Client: The target is a MafI family immunity protein from Pseudomonadota: MLSIRDCLDYCDLTEDEVALIAEHEGIPDAAAAQVACGLVQTPEGVLVLTNYMLDLIERATERGDTEKAERAKSLCARFMEDHPLPH

The starting nanobody is: QLQLVETGGGLVKPGGSLRLSCVVSGFNILYSIMAWVRQAPGKELEWVSSINSLLDAIYYEDSVKGRFTISTDNAKNTLYLQMSSLKPEDTAVYYCARILGLPFGNAYWGQGTQVTVSS

The predicted pose of the binder on its target:
Amino acid sequence: MLSIRDCLDYCDLTEDEVALIAEHEGIPDAAAAQVACGLVQTPEGVLVLTNYMLDLIERATERGDTEKAERAKSLCARFMEDHPLPH
Amino acid sequence: QLQLVETGGGLVKPGGSLRLSCVVSGFNILYSIMAWVRQAPGKELEWVSSINSLLDAIYYEDSVKGRFTISTDNAKNTLYLQMSSLKPEDTAVYYCARILGLPFGNAYWGQGTQVTVSS
């Protein structure tokens, strides 16, 4: 089982991406890191995480939390660059 | 209630153009991964194109690149596929879908629209 630091390095994940996933799932950052690292190994899992980020952006936008919405959009864009969906 | 309704299919000659539309209700396409998927007679489902509208991330299957353009009108909650330089090989039922991250079995689908390209 990978540590948070190992997931960040091995799976090309950032602390901010892990925190967004942890918020979406309502779980600790350590658990979110392990789930995310497992998911990014497949195109299907990358899609799941992308949908989680889109959901968080939508929720933040709807409640008027503009700073969080913009930060989450930037993280989602970086996530997609780091984990492009294969065809 | 989720609903995806495709329109715009029809019969067209090779080299022609069609514009498919998919009107969506029950969710906001701006915050969704949307796709066009087609099935030719006797063939498996084929991913044609997808779009993440919020981030303007667009993907095309190789055989349609340069001929097809996916887009959205987020105010109308509508997905489009502009098809140009159509070939007989493009003949298929075209489906609008919201992709949730598993193979096509974890997606919401429309009923499809028939596109027929023949002389």
């Amino acid at each position: 089982m990978l540590s948070i630091r190992d997931c960040l390095d091995y799976c090309d994940l950032t602390e901010d991406e892990v925190a967004l996933i942890a918020e979406h799932e309502g779980i600790p950052d350590a658990a979110a890191a392990q789930v995310a690292c497992g998911l990014v190994q497949t195109p299907e899992g990358v899609l799941v995480l992308t949908n989680y980020m889109l959901d968080l952006i939508e929720r933040a936008t709807e409640r008027g939390d503009t700073e969080k919405a913009e930060r989450a959009k930037s993280l989602c864009a970086r996530f997609m660059e780091d984990h492009p969906l294969p065809h | 209630q989720l609903q995806l309704v495709e329109t715009g299919g029809g019969l067209v000659k090779p080299g022609g153009s069609l514009r498919l539309s998919c009107v969506v209700s029950g969710f906001n396409i701006l915050y969704s991964i949307m796709a066009w998927v087609r099935q030719a007679p006797g063939k498996e489902l084929e991913w044609v194109s997808s779009i993440n509208s919020l981030l303007d991330a667009i993907y095309y299957e190789d055989s349609v690149k340069g001929r097809f353009t996916i887009s959205t009108d987020n105010a109308k909650n509508t997905l489009y596929l502009q098809m140009s330089s159509l070939k007989p090989e493009d003949t298929a039922v075209y489906y609008c879908a919201r992709i949730l991250g598993l193979p096509f079995g974890n997606a919401y689908w429309g009923q499809g629209t028939q596109v027929t390209v023949s002389s």

Consultant: The structures here are modeled, so every binding effect is a prediction, not a measurement.

Client: What does Y31I+G101S do?

Consultant: The predicted effect is strongly negative. In the starting design, Tyr31 in CDR1 rests against target Ile57 and Glu58, while Gly101 in CDR3 grazes target Leu47. The variant cannot be placed reliably, and either the lost ring or the added serine could be responsible.

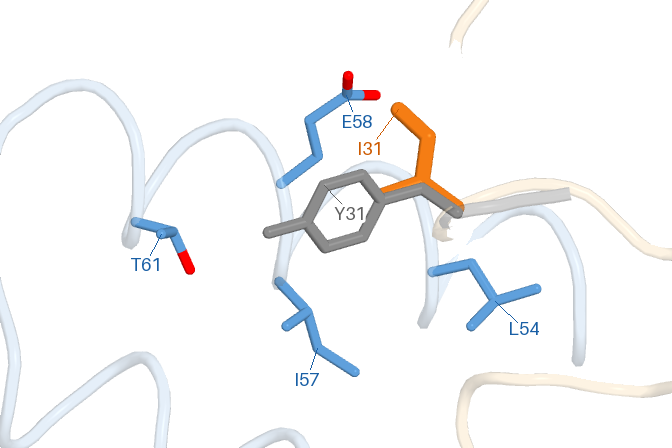
Y31I overlaid on the earlier pose, with the old side chain gray, the new one orange, and target Leu54, Ile57, Glu58 and Thr61 blue. Each close-up shows one of several predicted models, with close polar atoms joined by dashes; the text counts only contacts that most of the models share.

Client: What about L54Y in CDR2?

Consultant: It is predicted to bind far worse. The binder's Leu54 sits against the target's own Leu54, Ile57 and Lys73. With tyrosine, no dependable binding arrangement emerges, which suggests that a longer, hydroxyl-tipped ring suits this largely nonpolar patch poorly.

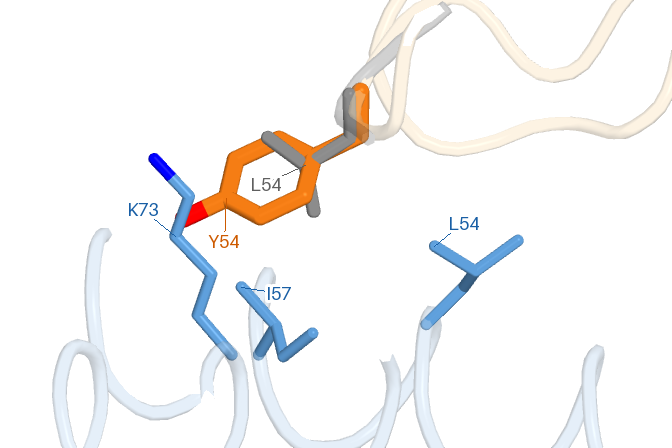
L54Y beside target Leu54, Ile57 and Lys73.

Client: And L55W, next door?

Consultant: That variant is a poorer predicted binder. The binder's Leu55 covers target Cys76, Ala77 and Met80, a hydrophobic stretch of helix. Tryptophan may be too bulky there, though its placement is too uncertain to show that.

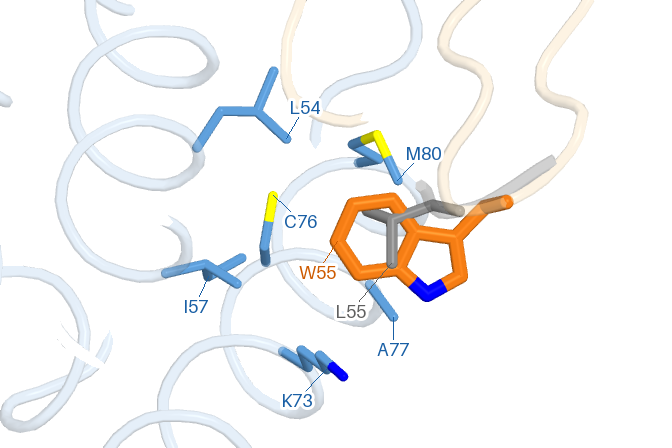
L55W near target Lys73, Cys76, Ala77 and Met80.

Client: How does L55A+P103I fare?

Consultant: It is much less likely to bind, by the model, and has no trustworthy pose. Alanine probably gives up much of leucine's contact with that helix. However, Pro103 in CDR3, which brushes target Glu44, also constrains its loop, so replacing it could contribute.

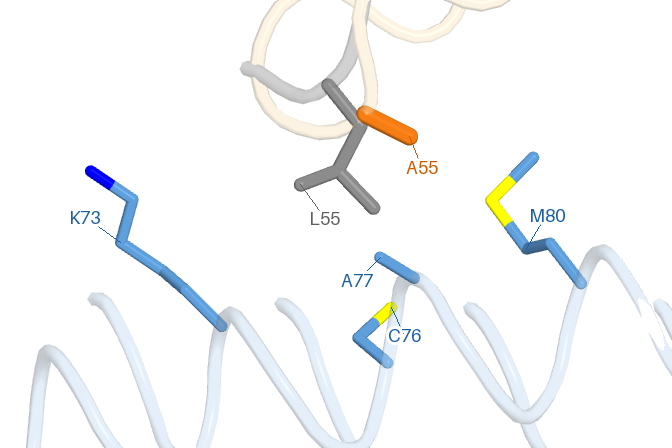
L55A overlaid on the earlier pose, with target Lys73, Cys76, Ala77 and Met80.

Client: What happens with L55F?

Consultant: The predicted effect is positive, and this becomes the working design. Phe55 keeps leucine's contacts with target Cys76, Ala77 and Met80 and adds target Leu54 and Lys73, although the binder's Leu54 lets go of that lysine. A single flat ring seems to cover more nonpolar surface than leucine without tryptophan's bulk.

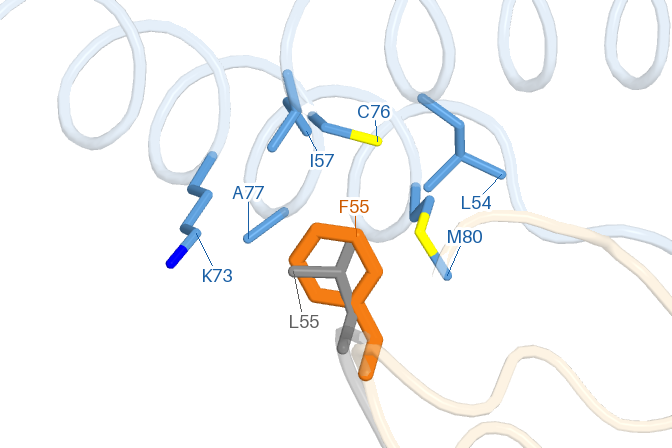
L55F with target Leu54, Lys73, Cys76, Ala77 and Met80.

Client: What does L102G do in CDR3?

Consultant: It is expected to enhance affinity, so it is carried forward. Leu102 lies against target Glu44 and Leu47, whereas glycine only skims target Glu44 and Val48. The binder's Leu54 also regains target Lys73. Less local contact does not explain a gain, but the loop may settle more easily without a large side chain.

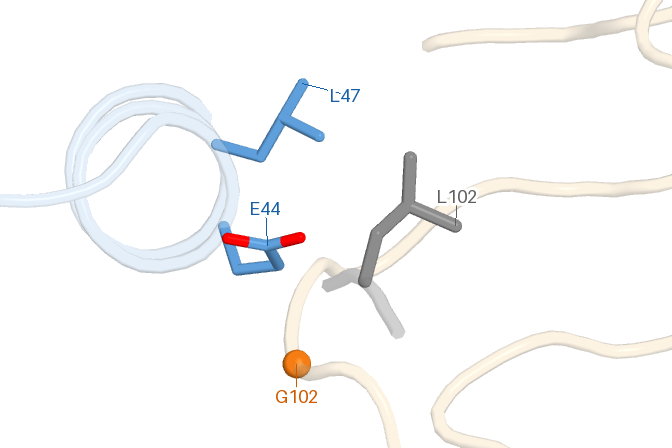
L102G beside target Glu44 and Leu47.

Client: And the step with Y31H+L100I?

Consultant: It is predicted to bind far worse than the working design. His31 keeps target Glu58 but loses tyrosine's contact with target Ile57. In CDR3, position 100 makes a backbone hydrogen bond to target Asn51 with either residue. That points toward the smaller, more polar histidine, although the mutations are not separated.

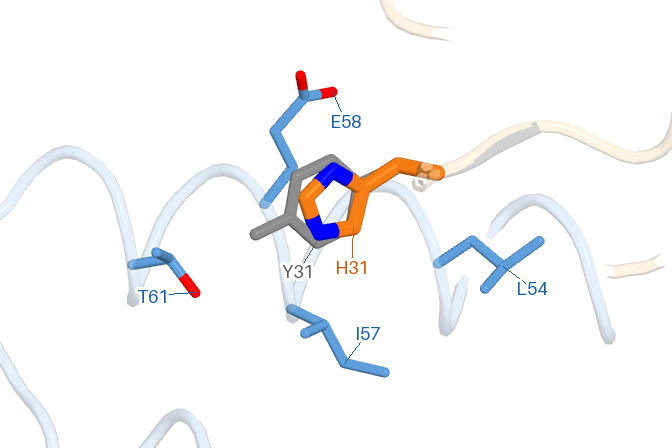
Y31H near target Leu54, Ile57, Glu58 and Thr61.

Client: How about Y31M+I33S, both in CDR1?

Consultant: The pair is expected to reduce affinity sharply. It replaces the ring lying on target Ile57 and Glu58, along with the isoleucine touching target Thr50 and Leu54. No reliable complex results. Small, polar serine plausibly leaves hydrophobic surface uncovered, but methionine may share the blame.

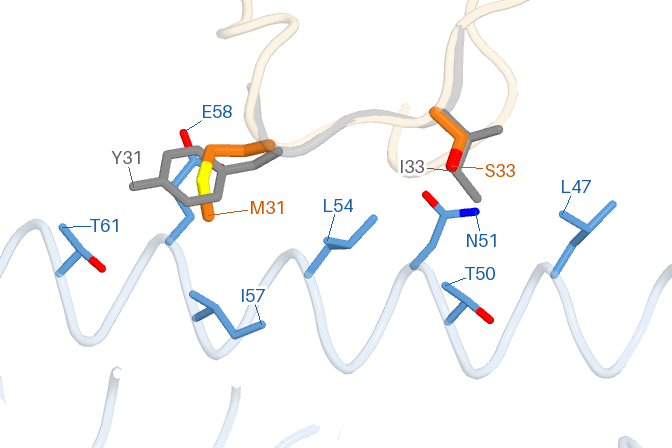
Y31M+I33S overlaid on the earlier pose, with target Thr50, Leu54, Ile57 and Glu58.

Client: What comes of N52L+I99L?

Consultant: This is a better predicted binder, and both mutations join the working design. In CDR2, Asn52 only grazes target Thr50, Leu54 and Met80, while Leu52 nestles against target Leu54, Met80 and Leu85. Position 99 in CDR3 keeps its backbone hydrogen bond to target Asn51.

Elsewhere, binder Ile33 gains target Leu47, binder Tyr59 gains target Leu85, and binder Gly102 forms a hydrogen bond to the backbone of target Glu44. The binder's Leu54 and Phe55 both lose target Leu54, and the former also loses target Lys73. Matching a nonpolar side chain to a nonpolar patch at 52 is a plausible reason for the gain, though I99L may contribute.

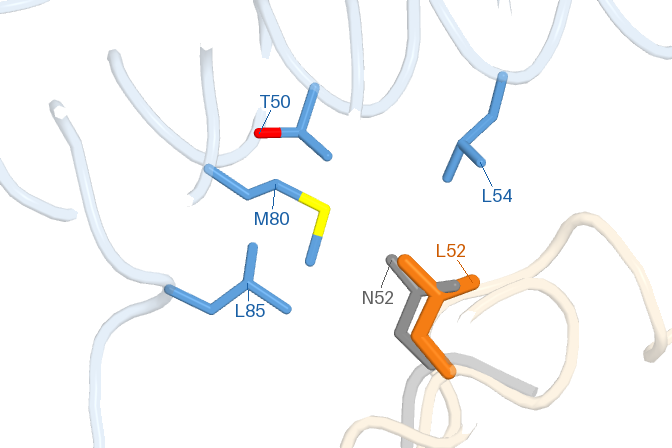
N52L among target Thr50, Leu54, Met80 and Leu85.

Client: What about Y31M+L100R?

Consultant: The predicted effect is negative. Met31 retains target Ile57 and Glu58 and adds Thr61. Arg100 keeps the backbone bond to target Asn51, adds further hydrogen bonding and packing there, and forms a salt bridge with target Asp55. However, binder Leu54 loses target Ile57, and binder Gly102 loses its bond to target Glu44. The contacts alone do not clearly explain the drop.

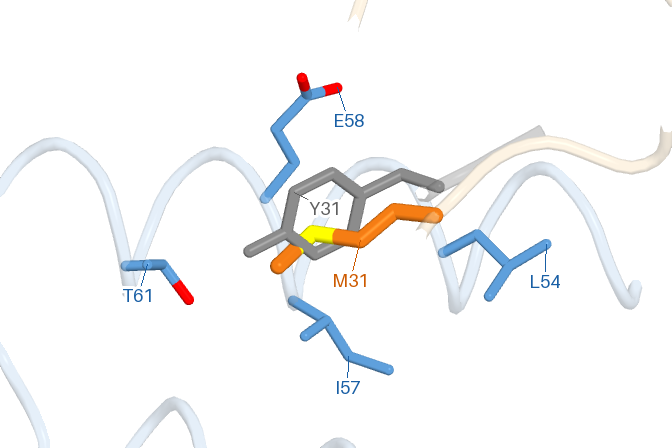
Y31M beside target Leu54, Ile57, Glu58 and Thr61.

Client: How does L52Y compare with the working design?

Consultant: It is less likely to bind, by the model. Tyr52 keeps target Met80 and picks up Thr50, but gives up target Leu54 and Leu85. The binder's Tyr59 loses target Leu85 too. The rigid, polar-tipped ring appears to fit this patch less well than leucine.

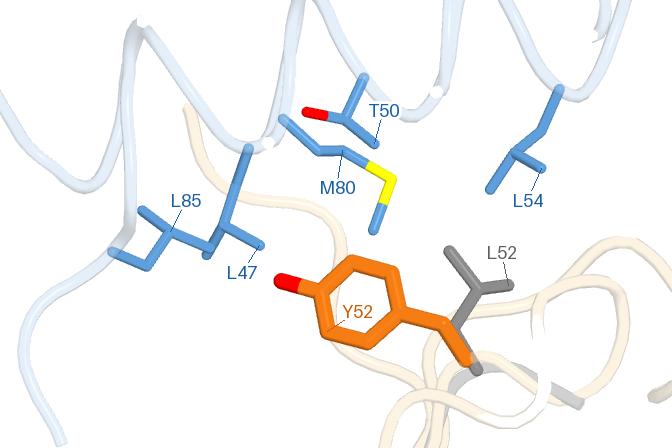
L52Y with target Thr50, Leu54, Met80 and Leu85.

Client: And L52V?

Consultant: The predicted effect is about neutral, so Leu52 stays. The shorter valine holds target Leu54 and Met80 but no longer reaches target Leu85, which binder Ile33 now contacts amid other shifts. A compact aliphatic side chain seems sufficient here.

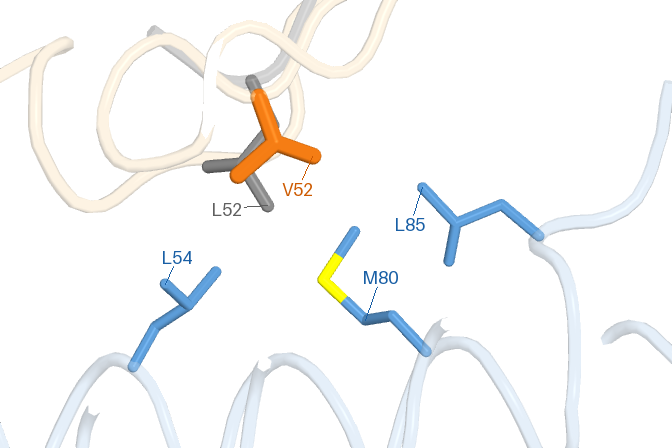
L52V near target Leu54, Met80 and Leu85.

Client: What does G102A change?

Consultant: Predicted binding is essentially unchanged, and glycine is retained. Ala102 loses the backbone hydrogen bond to target Glu44 and only brushes target Val48. This suggests that the bond is dispensable and that there is room for a methyl group.

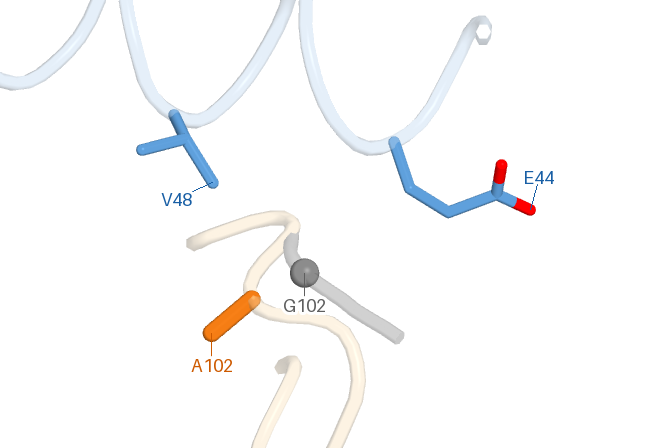
G102A beside target Glu44 and Val48.

Client: How does the step with L52W turn out?

Consultant: It gives a far poorer predicted binder. Trp52 keeps leucine's contacts with target Leu54, Met80 and Leu85 and adds Thr50 and Cys76, so lost contact cannot explain the result. The double ring may crowd the site, in keeping with tyrosine's milder penalty.

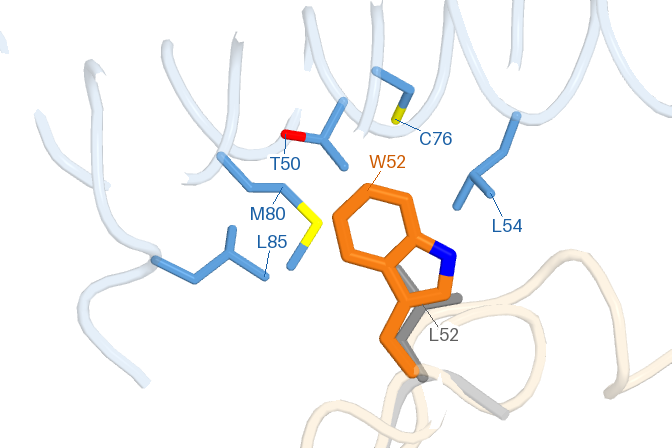
L52W among target Thr50, Leu54, Cys76, Met80 and Leu85.

Client: What about N28H in CDR1?

Consultant: It is predicted to bind about equally well, and Asn28 stays. Asparagine makes glancing contact with target Glu58, and histidine is similarly light on target Glu58 and Glu62. Binder Leu54 regains target Lys73 without evident benefit. Position 28 probably lies too near the rim for this swap to matter.

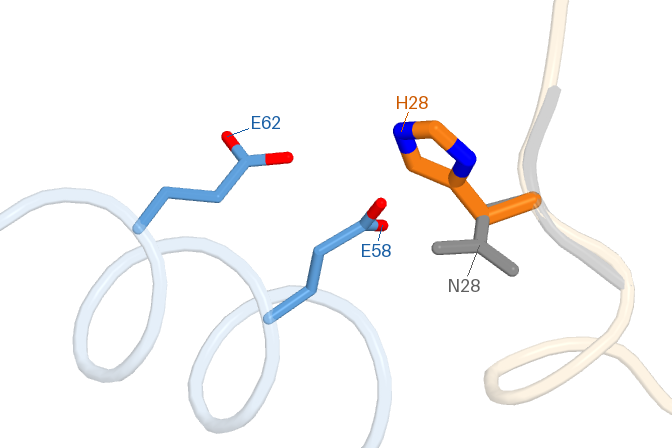
N28H near target Glu58 and Glu62.

Client: And F55W+G102N?

Consultant: Together they are expected to reduce affinity. Trp55 keeps phenylalanine's contacts and adds target Leu54, but Asn102 loses the bond to target Glu44 and finds no lasting partner. Binder Leu52 loses target Leu85, while binder Ile33 trades target Leu47 for Leu85. Extra bulk at either mutated position could be the cause.

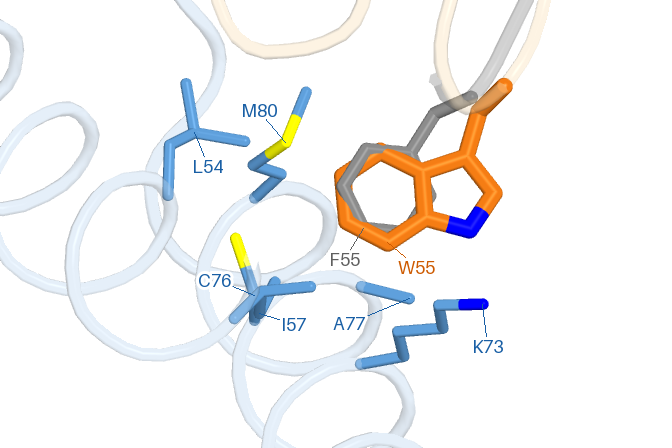
F55W with target Leu54, Lys73, Cys76, Ala77 and Met80.

Client: Which design ranks best overall?

Consultant: The one carrying N52L+L55F+I99L+L102G, which is predicted to bind far better than the start and has a confidently modeled interface: QLQLVETGGGLVKPGGSLRLSCVVSGFNILYSIMAWVRQAPGKELEWVSSILSLFDAIYYEDSVKGRFTISTDNAKNTLYLQMSSLKPEDTAVYYCARLLGGPFGNAYWGQGTQVTVSS

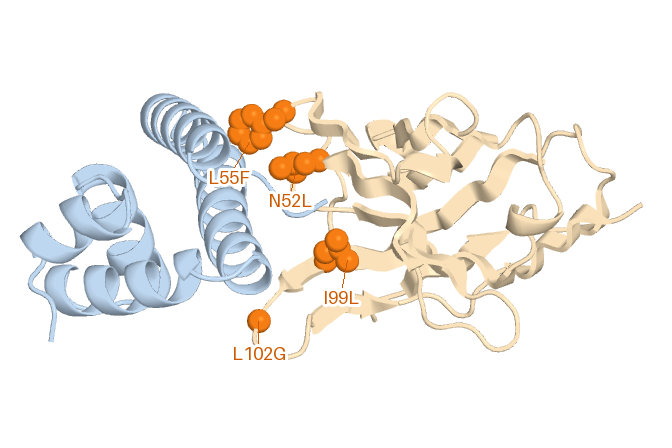
The whole final complex, with the target pale blue, the binder pale orange, and side chains that differ from the start as orange spheres.

Client: So what does this target want from a binder?

Consultant: The predictions favor well-sized hydrophobic side chains against its helices. In CDR2, that means leucine or valine at 52 against target Leu54 and Met80, leucine at 54 against target Ile57, and phenylalanine at 55 across target Lys73, Cys76, Ala77 and Met80. In CDR1, they favor keeping Tyr31 on target Ile57 and Glu58, and Ile33 on target Leu47, Thr50 and Leu54, though that evidence comes from paired mutations.

CDR3 contributes mainly through its backbone, with Leu99 and Leu100 bonding to target Asn51, and does best with glycine or alanine at 102. The binder's Tyr59 and framework Trp47 meet target His87, but neither is varied.

The predictions argue against large aromatics at 52, tyrosine at 54, tryptophan at 55 and leucine at 102. Fit appears to matter more than simply touching more of the target.